The target is the copper chaperone PCu(A)C from Acetobacter, possibly a single domain of it.

Target sequence: MTVRPALSLMTSLFLGSVGVGSAYAANQDVGHSMPGQSNVQQDMVISDVIMESSDETPNIYSLYFTLKNNGDEPHLLTSVTSPSCPTLIGHHSDQESTPGTINLFTHLPLPAHTTLVFPHGGYHLLCMNSDQPIQVGQDVSVKFSFMGGATKDVTVKIRKS

Starting minibinder sequence: GKITVKLDFPFSGGLDFSKIEKAIRLAMKVAERIRKESKKLRDPTLYLEFRSDGFRVVIELED

In silico complex, binder last:
């Protein structure tokens, strides 16, 4: 009794440990809970990216863009960031700003087969950098981050509005 | 060519992301119903407009 249960369990665990070590990682986390369903790179297209400055409001820049989901699955945008924009917030010139409208891009759903547009004259992002003005013609890197950890980076040149 | 539909949503109880998500999903259902009548229409384009008392989803469909 002691020899058979101990040897059987140890041998099974030991052989299973060698196989289980590889299969365990594949079966539990990689195969099911890891980002196997995130097709952001394939599905998402970021286009019509425009960044503009104004003489009337130096150090404040408007960022316009289009987000297209060409895929069959929804995605969730979780942030938009830039090293050139210590402050980057949602804004619409004709609407009062609220915490919800300022922070829209921290939780923005992107349904399958849908284009969301953030145009000039509509809802868009404001970049503010009072310490280091961004010059017309300078390249600005903007990072769009999605649920599941995927990102897409775009580069845009500042232009005068 | 272009069909435009505007859906208005009031902020009863304040803005939260579940309300925005539901509004976008409803807009897609409206777009799909319109596309059933015209298979030439491409994927919908949505605009979000925010107000102090609500928000609007604008649906554009083009062939």
């Amino acid at each position: 009794m002691t020899v058979r249960p101990a040897l059987s369990l140890m041998t099974s665990l030991f052989l299973g440990s060698v196989g289980v070590g590889s299969a365990y990682a594949a079966n539990q986390d990689v195969g099911h809970s890891m980002p196997g369903q995130s097709n952001v790179q394939q599905d998402m297209v970021i286009s019509d990216v425009i960044m503009e400055s104004s003489d009337e409001t130096p150090n404040i820049y408007s960022l316009y863009f289009t987000l297209k989901n060409n895929g069959d699955e929804p995605h969730l945008l979780t942030s938009v960031t830039s090293p050139s924009c210590p402050t980057l917030i949602g804004h619409h010139s004709d609407q009062e700003s609220t915490p919800g409208t300022i922070n829209l891009f921290t939780h923005l759903p992107l349904p399958a087969h849908t284009t969301l547009v953030f145009p000039h004259g509509g809802y868009h992002l404001l970049c503010m950098n009072s310490d280091q003005p961004i010059q017309v013609g300078q390249d600005v890197s903007v990072k769009f981050s999605f649920m599941g950890g995927a990102t897409k980076d775009v580069t845009v040149k500042i232009r005068k509005s | 060519g272009k069909i435009t539909v505007k859906l208005d949503f009031p902020f009863s109880g304040g803005l939260d992301f579940s309300k925005i998500e539901k509004a976008i999903r409803l807009a897609m259902k409206v777009a799909e119903r319109i596309r059933k009548e015209s298979k030439k229409l491409r994927d919908p384009t949505l605009y979000l407009e925010f107000r102090s008392d609500g928000f609007r989803v604008v649906i554009e469909l083009e062939d």

All structures and binding outcomes here are predictions from modeled target–binder complexes, not measurements.

Trial 1 introduces D43P+L46R+F50L into the binder. This variant's affinity for the target is estimated to be lower than that of the running best, here the starting design. Position 43 lies in a loop, and 46 and 50 lie in the second strand. Neither design adopts a reliable binding mode, so contacts cannot explain the decline.

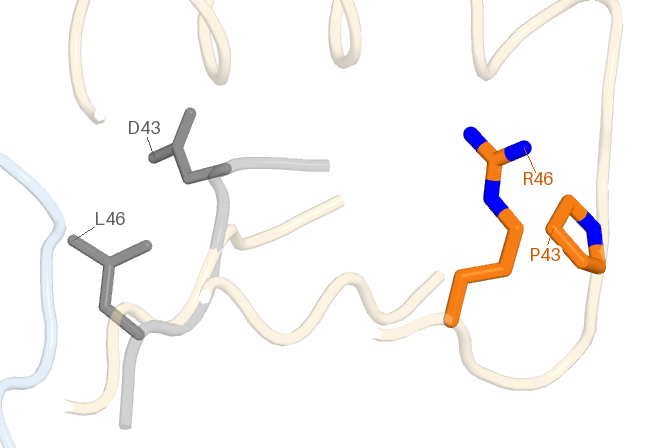
L46R and D43P, with the old binder overlaid on the new pose, old side chains gray, new ones orange and no target residue (blue in other close-ups) near enough to draw. Dashes in these pictures mark polar contacts in a single prediction; the description keeps to bonds found in a majority of the models.

Trial 2 tests L15F+F17V, and predicted binding holds steady versus the running best. A loop residue gains an aromatic ring while a residue in the first helix loses one. The binder's placement remains uncertain, and the starting design is retained.

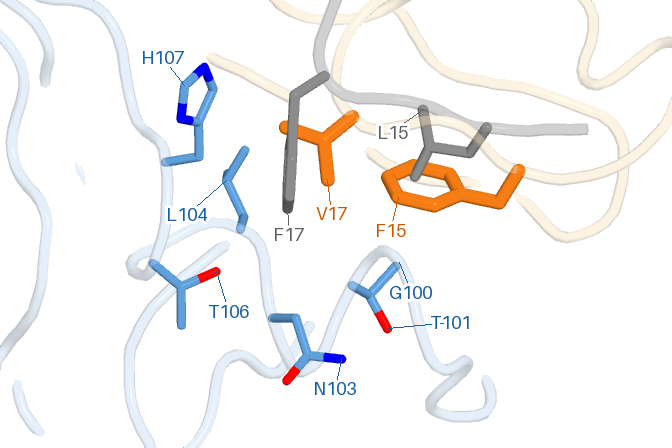
F17V and L15F, with target G100, T101, N103, L104, T106 and H107.

Trial 3 makes L46K alone, after which the predicted affinity is lower. Again there is no dependable complex to interpret. Together with trial 1, the result suggests that a positive charge is a poor substitute for this strand leucine.

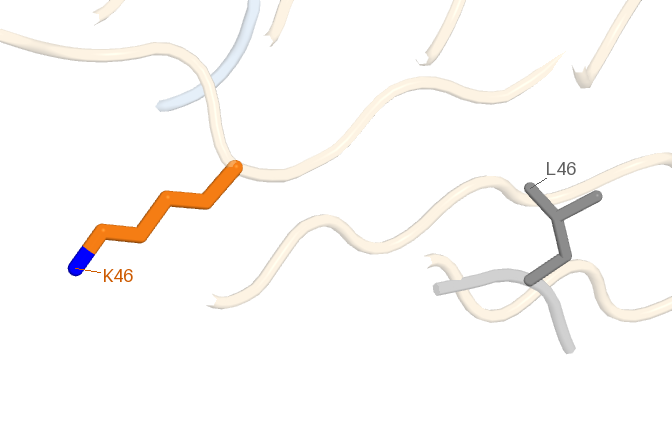
L46K, with the old binder overlaid on the new pose and no target residue close enough to draw.

In trial 4, the R25M variant is predicted to bind the target more strongly. The binder now has a well-defined position, with M25 of its first helix resting against target P111. A flexible, nonpolar methionine plausibly suits the proline ring better than a charged arginine does. Because the mutation is made alone, the gain can be assigned to it, and R25M is carried forward.

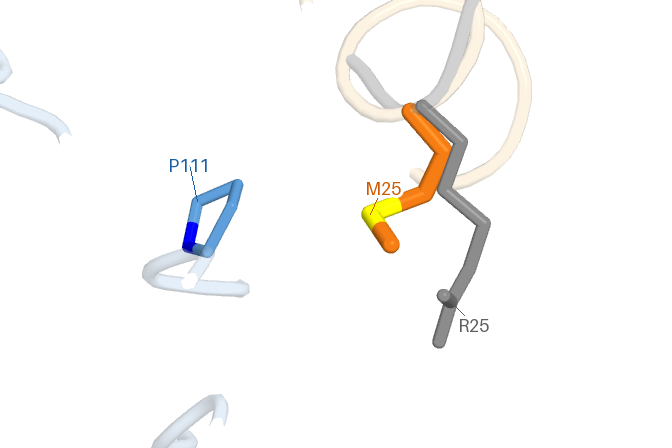
R25M, with target P111.

Trial 5, L15S+E21L+L46I, yields a binder predicted to be much looser than the running best. Before the change, binder L15 contacts target G100, and binder E21 contacts target P109. Binder L46 lies against target T114 and L116 while its backbone hydrogen-bonds to T115 and V117, pairing the binder's strand with the target's. The variant has no reliable binding mode. Isoleucine, branched close to the backbone, may fit this pairing poorly, although either other mutation could be responsible.

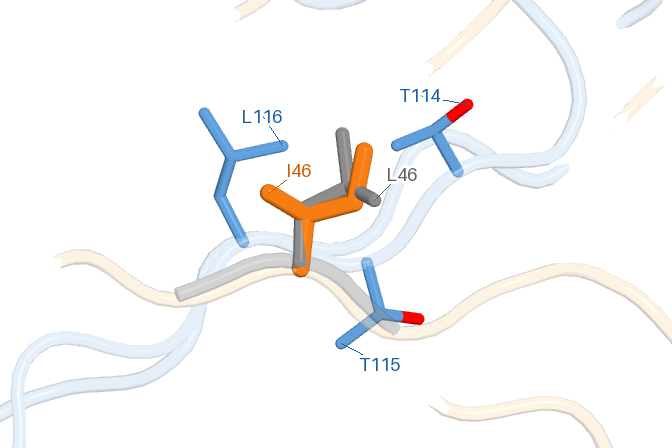
L46I, with target T114, T115 and L116.

Trial 6 introduces D43E+E49N. The variant's affinity is estimated to be far higher than that of the running best. Binder D43 only leans on target H113, whereas E43 also hydrogen-bonds to it, probably because the extra methylene brings the carboxylate within reach. On the strand, position 49 trades a marginal contact with target Q95 for one with H92. Binder F50 gains contact with target Q95, and binder L15 loses its hold on target G100. The new hydrogen bond is an attractive explanation, but the mutations are not tested separately. Both are kept.

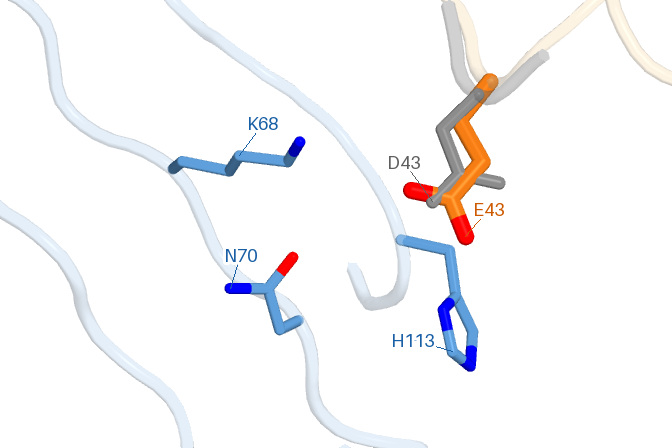
D43E, with target K68, N70 and H113.

Trial 7 tests I24M+L46E, and predicted binding deteriorates sharply versus the running best. Binder I24 had sat against target P109 and P111, and binder L46 against target T114 and L116. The model can no longer place the binder with confidence. A carboxylate would be costly to bury beside a leucine, but the reshaped helix residue may also contribute.

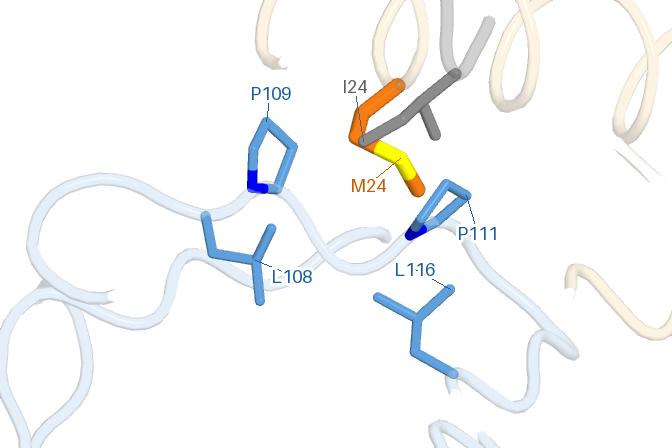
I24M, with target L108, P109, P111 and L116.

Trial 8 makes E21Q+E43P, after which the predicted affinity is much lower. The variant lacks a defined binding mode, where previously binder E21 met target P109 and binder E43 bonded to target H113. Proline cannot form that side-chain hydrogen bond and restricts the loop leading into the paired strand, so it seems more disruptive than the conservative glutamine substitution.

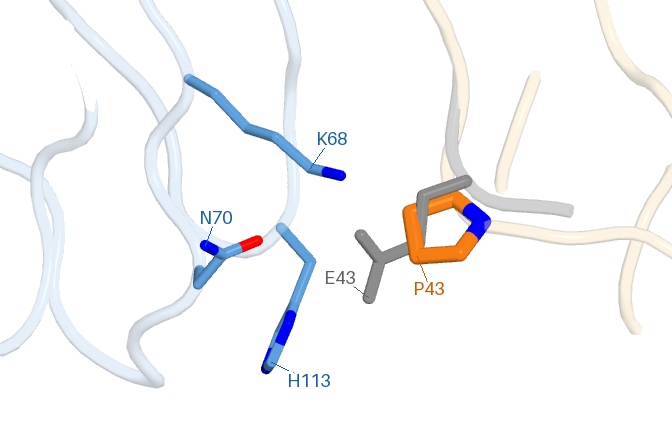
E43P, with target K68, N70 and H113.

In trial 9, the I24V+E43Q+L46M variant is predicted to bind far more weakly. Binder V24 still meets both target prolines, M46 preserves the strand pairing and side-chain contacts, and L15 regains target G100. Binder Q43 stays against target H113 and adds contact with T114, but its hydrogen bonding shifts from H113 to N70, T115 and the N69 backbone. These contacts do not readily explain so large a drop. The lost charge and H113 bond, or a poorer fit at 24 or 46, may outweigh the additions.

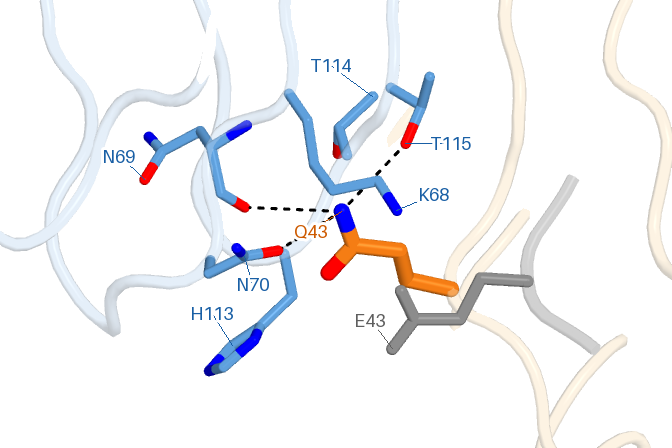
E43Q, with target K68, N69, N70, H113, T114 and T115.

Trial 10, L15H+E21I, gives a binder expected to be considerably looser than the running best. Binder H15 only grazes target T98, G100 and T101, much as leucine grazed G100, and binder I21 retains the contact with target P109. Elsewhere, binder M25 loses target P111, F17 gains target L104, and F50 moves from target L104 to H92. The branched isoleucine may displace the helix enough to cost the methionine its contact, though H15 cannot be excluded.

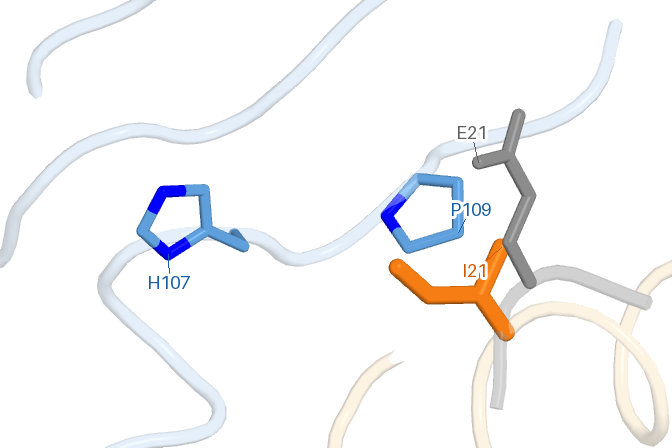
E21I, with target H107 and P109.

Trial 11 introduces P44Q+L46K. Affinity is estimated to be far below that of the running best. The binder docks differently, and Q44 lacks the backbone hydrogen bond that P44 made with target T115. Binder K46 keeps target T114 and its backbone bond to T115, but loses L116 and the bond to V117, reaching instead to the A112 backbone. The strand pairing is thus shortened, possibly because lysine seeks a polar partner and the loop loses proline's rigidity.

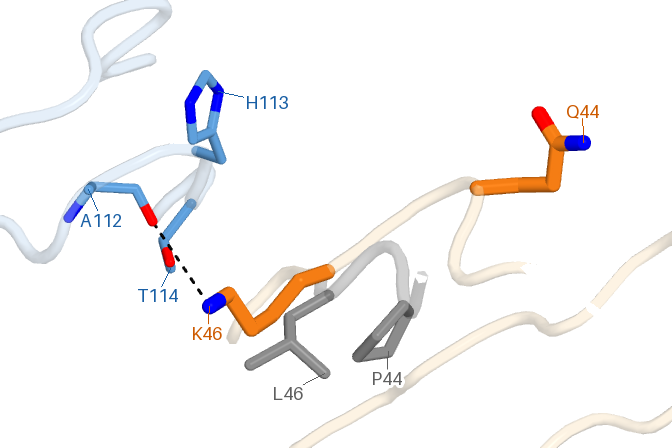
L46K and P44Q, with target A112, H113 and T114 and the old binder overlaid on the new pose.

Trial 12 tests M28T+E43S, and predicted binding falls steeply versus the running best. In the helix, binder M28 spanned target P111 and T114, whereas T28 reaches only P111. Binder S43 touches target H113 without hydrogen-bonding to it. Also lost are the contacts of binder M25 with target P111 and binder Y47 with target P119, along with a backbone hydrogen bond from binder F50 to target Q95, although F50 gains H92. Both replacements appear too short for their sites.

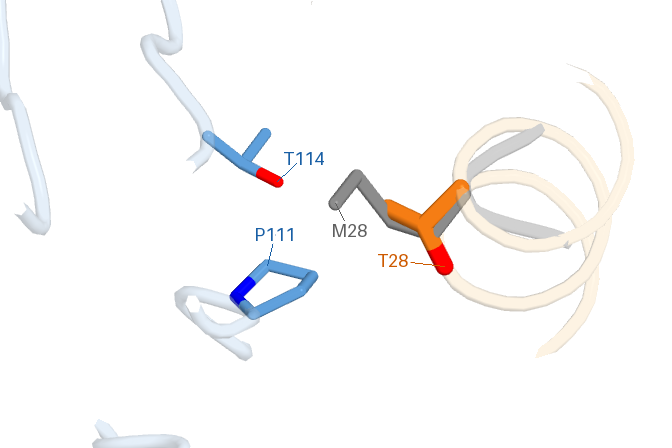
M28T, with target P111 and T114 and the old binder overlaid on the new pose.

Trial 13 makes F17V+T45Q, after which the predicted affinity is much lower. Binder F17 covered target N103 and H107, but valine retains only H107. Binder Q45 adds target V117 to the T115 contact that threonine made, yet neighboring P44 loses its backbone bond to T115. Threonine favors strand geometry, so replacing it may fray the pairing. The smaller residue at 17 may also play a part.

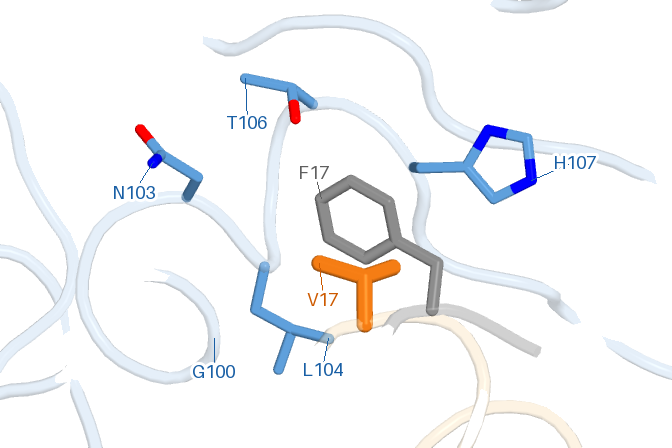
F17V, with target G100, N103, L104, T106 and H107.

In trial 14, the S12P+I20V+M28K variant is predicted to bind more strongly. Loop position 12 has no persistent target contact before or after, and binder V20 meets target L104 as isoleucine did. Binder K28 keeps methionine's contact with target P111 and adds hydrogen bonds to T114 and the backbones of A112 and H113. Lysine seems well suited here, since its hydrocarbon stem can lie on the proline while its amino group reaches nearby oxygens. Its contribution is not isolated, and all three mutations are carried forward.

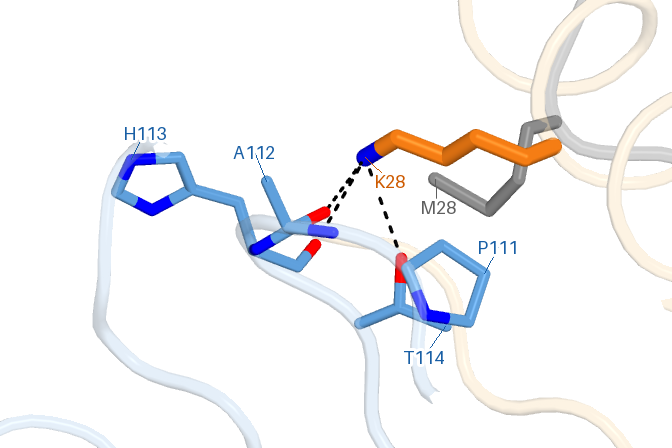
M28K, with target P111, A112, H113 and T114.

Trial 15, F17D+E21A, produces a binder predicted to be tighter than the running best. Binder position 17 exchanges aromatic contacts with target N103 and H107 for a hydrogen bond to T106, whose hydroxyl is a natural partner for aspartate. Binder A21 maintains the contact with target P109. The gain comes despite binder L48 losing target F118 and binder F50 losing target T101. Leucine, glutamine and isoleucine at 21 all appeared in poorer variants, so a small residue may let the helix sit more comfortably. The pair is retained, with the credit unresolved between them.

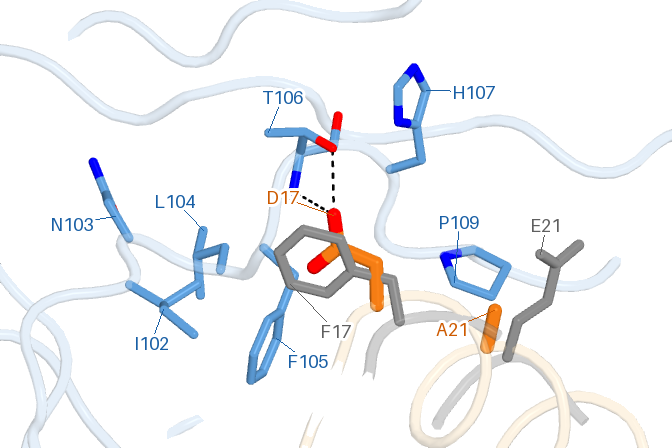
F17D and E21A, with target N103, L104, T106, H107 and P109.

Trial 16 introduces D16N+R51K+S52E. The variant's affinity is estimated to be close to that of the running best. Binder N16 picks up a glancing contact with target L104, position 51 stays clear of the target, and E52 loses serine's faint contact with target Q95. These peripheral positions appear to matter little, and the running best is unchanged.

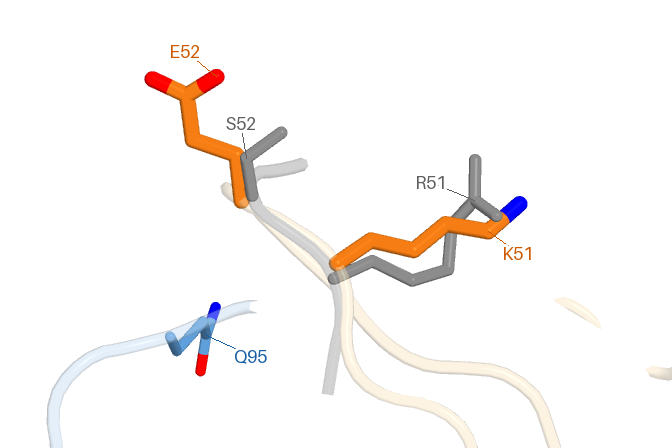
S52E and R51K, with target Q95.

Trial 17 tests P44Y+N49Q+R51L, and predicted binding deteriorates greatly versus the running best. No trustworthy binding mode remains. Binder N49 had only brushed target H92 and G122, and R51 had no lasting contact, whereas P44 formed a backbone bond with target T115. As in trial 11, removing the proline may unsettle the entry to the paired strand.

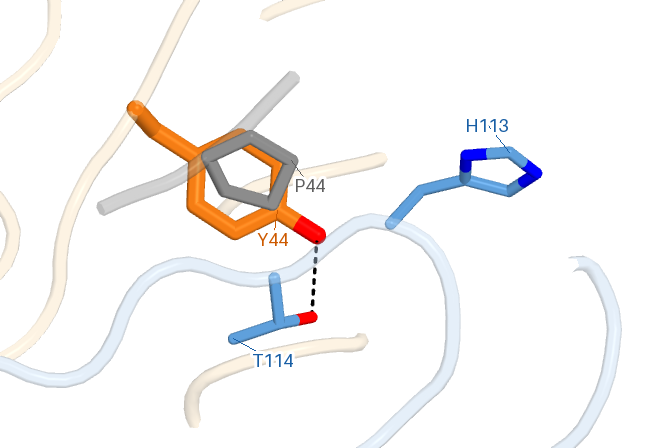
P44Y, with target H113 and T114.

Trial 18 makes D17T+L48W+S52N, after which the predicted affinity is far lower. Binder T17 contacts target N103 but lacks aspartate's hydrogen bond to T106. Binder W48 presses against target F118 and Y123, where leucine had only light contacts with H92, L116, V117 and Y123. Binder N52 loses the slight contact with target Q95, and L15 regains target G100. The added aromatic contact does not rescue the variant, perhaps because the indole crowds the interface or the lost hydrogen bond matters more.

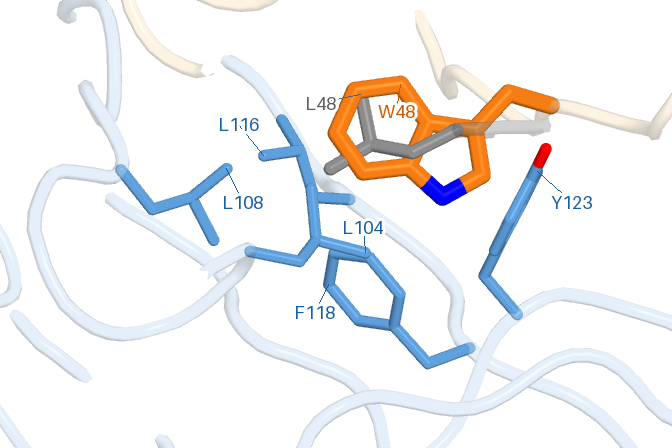
L48W, with target L104, L108, L116, F118 and Y123.

The best design overall is that of trial 15, carrying S12P+F17D+I20V+E21A+R25M+M28K+D43E+E49N. It has a confidently modeled interface and is predicted to bind far better than the starting design.

Final sequence: GKITVKLDFPFPGGLDDSKVAKAIMLAKKVAERIRKESKKLREPTLYLNFRSDGFRVVIELED

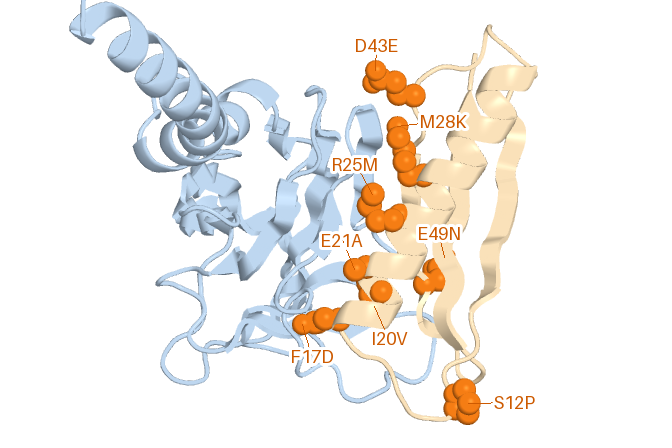
The whole final complex, with the target pale blue, the binder pale orange and side chains that differ from the start as orange spheres.

For this target, the predictions favor a binder that pairs a strand with target T115–V117 and lays a helix across target P109 and P111. On the strand side, they favor binder P44 and L46 for the backbone pairing, with leucine's nonpolar side chain against target T114. Binder T45 sits on target T115, Y47 on V117 and P119, and F50 on H92 and Y123. Just before the strand, glutamate at 43 offers the reach and charge to engage target H113.

On the helix, the favored residues are nonpolar where they face the prolines: a small alanine at 21, isoleucine at 24 and methionine at 25. Polar groups flank this patch, with binder D17 bonding to target T106 and the long K28 bonding to target A112, H113 and T114.

The predictions disfavor replacing L46, particularly with a charged residue, as well as removing P44, shortening residue 28 or 43, and placing branched side chains at 21 or tryptophan at 48. Additional contacts alone do not ensure better predicted binding. Only the benefit of R25M and the cost of L46K are seen in isolation, so the other preferences are inferences from combined mutations.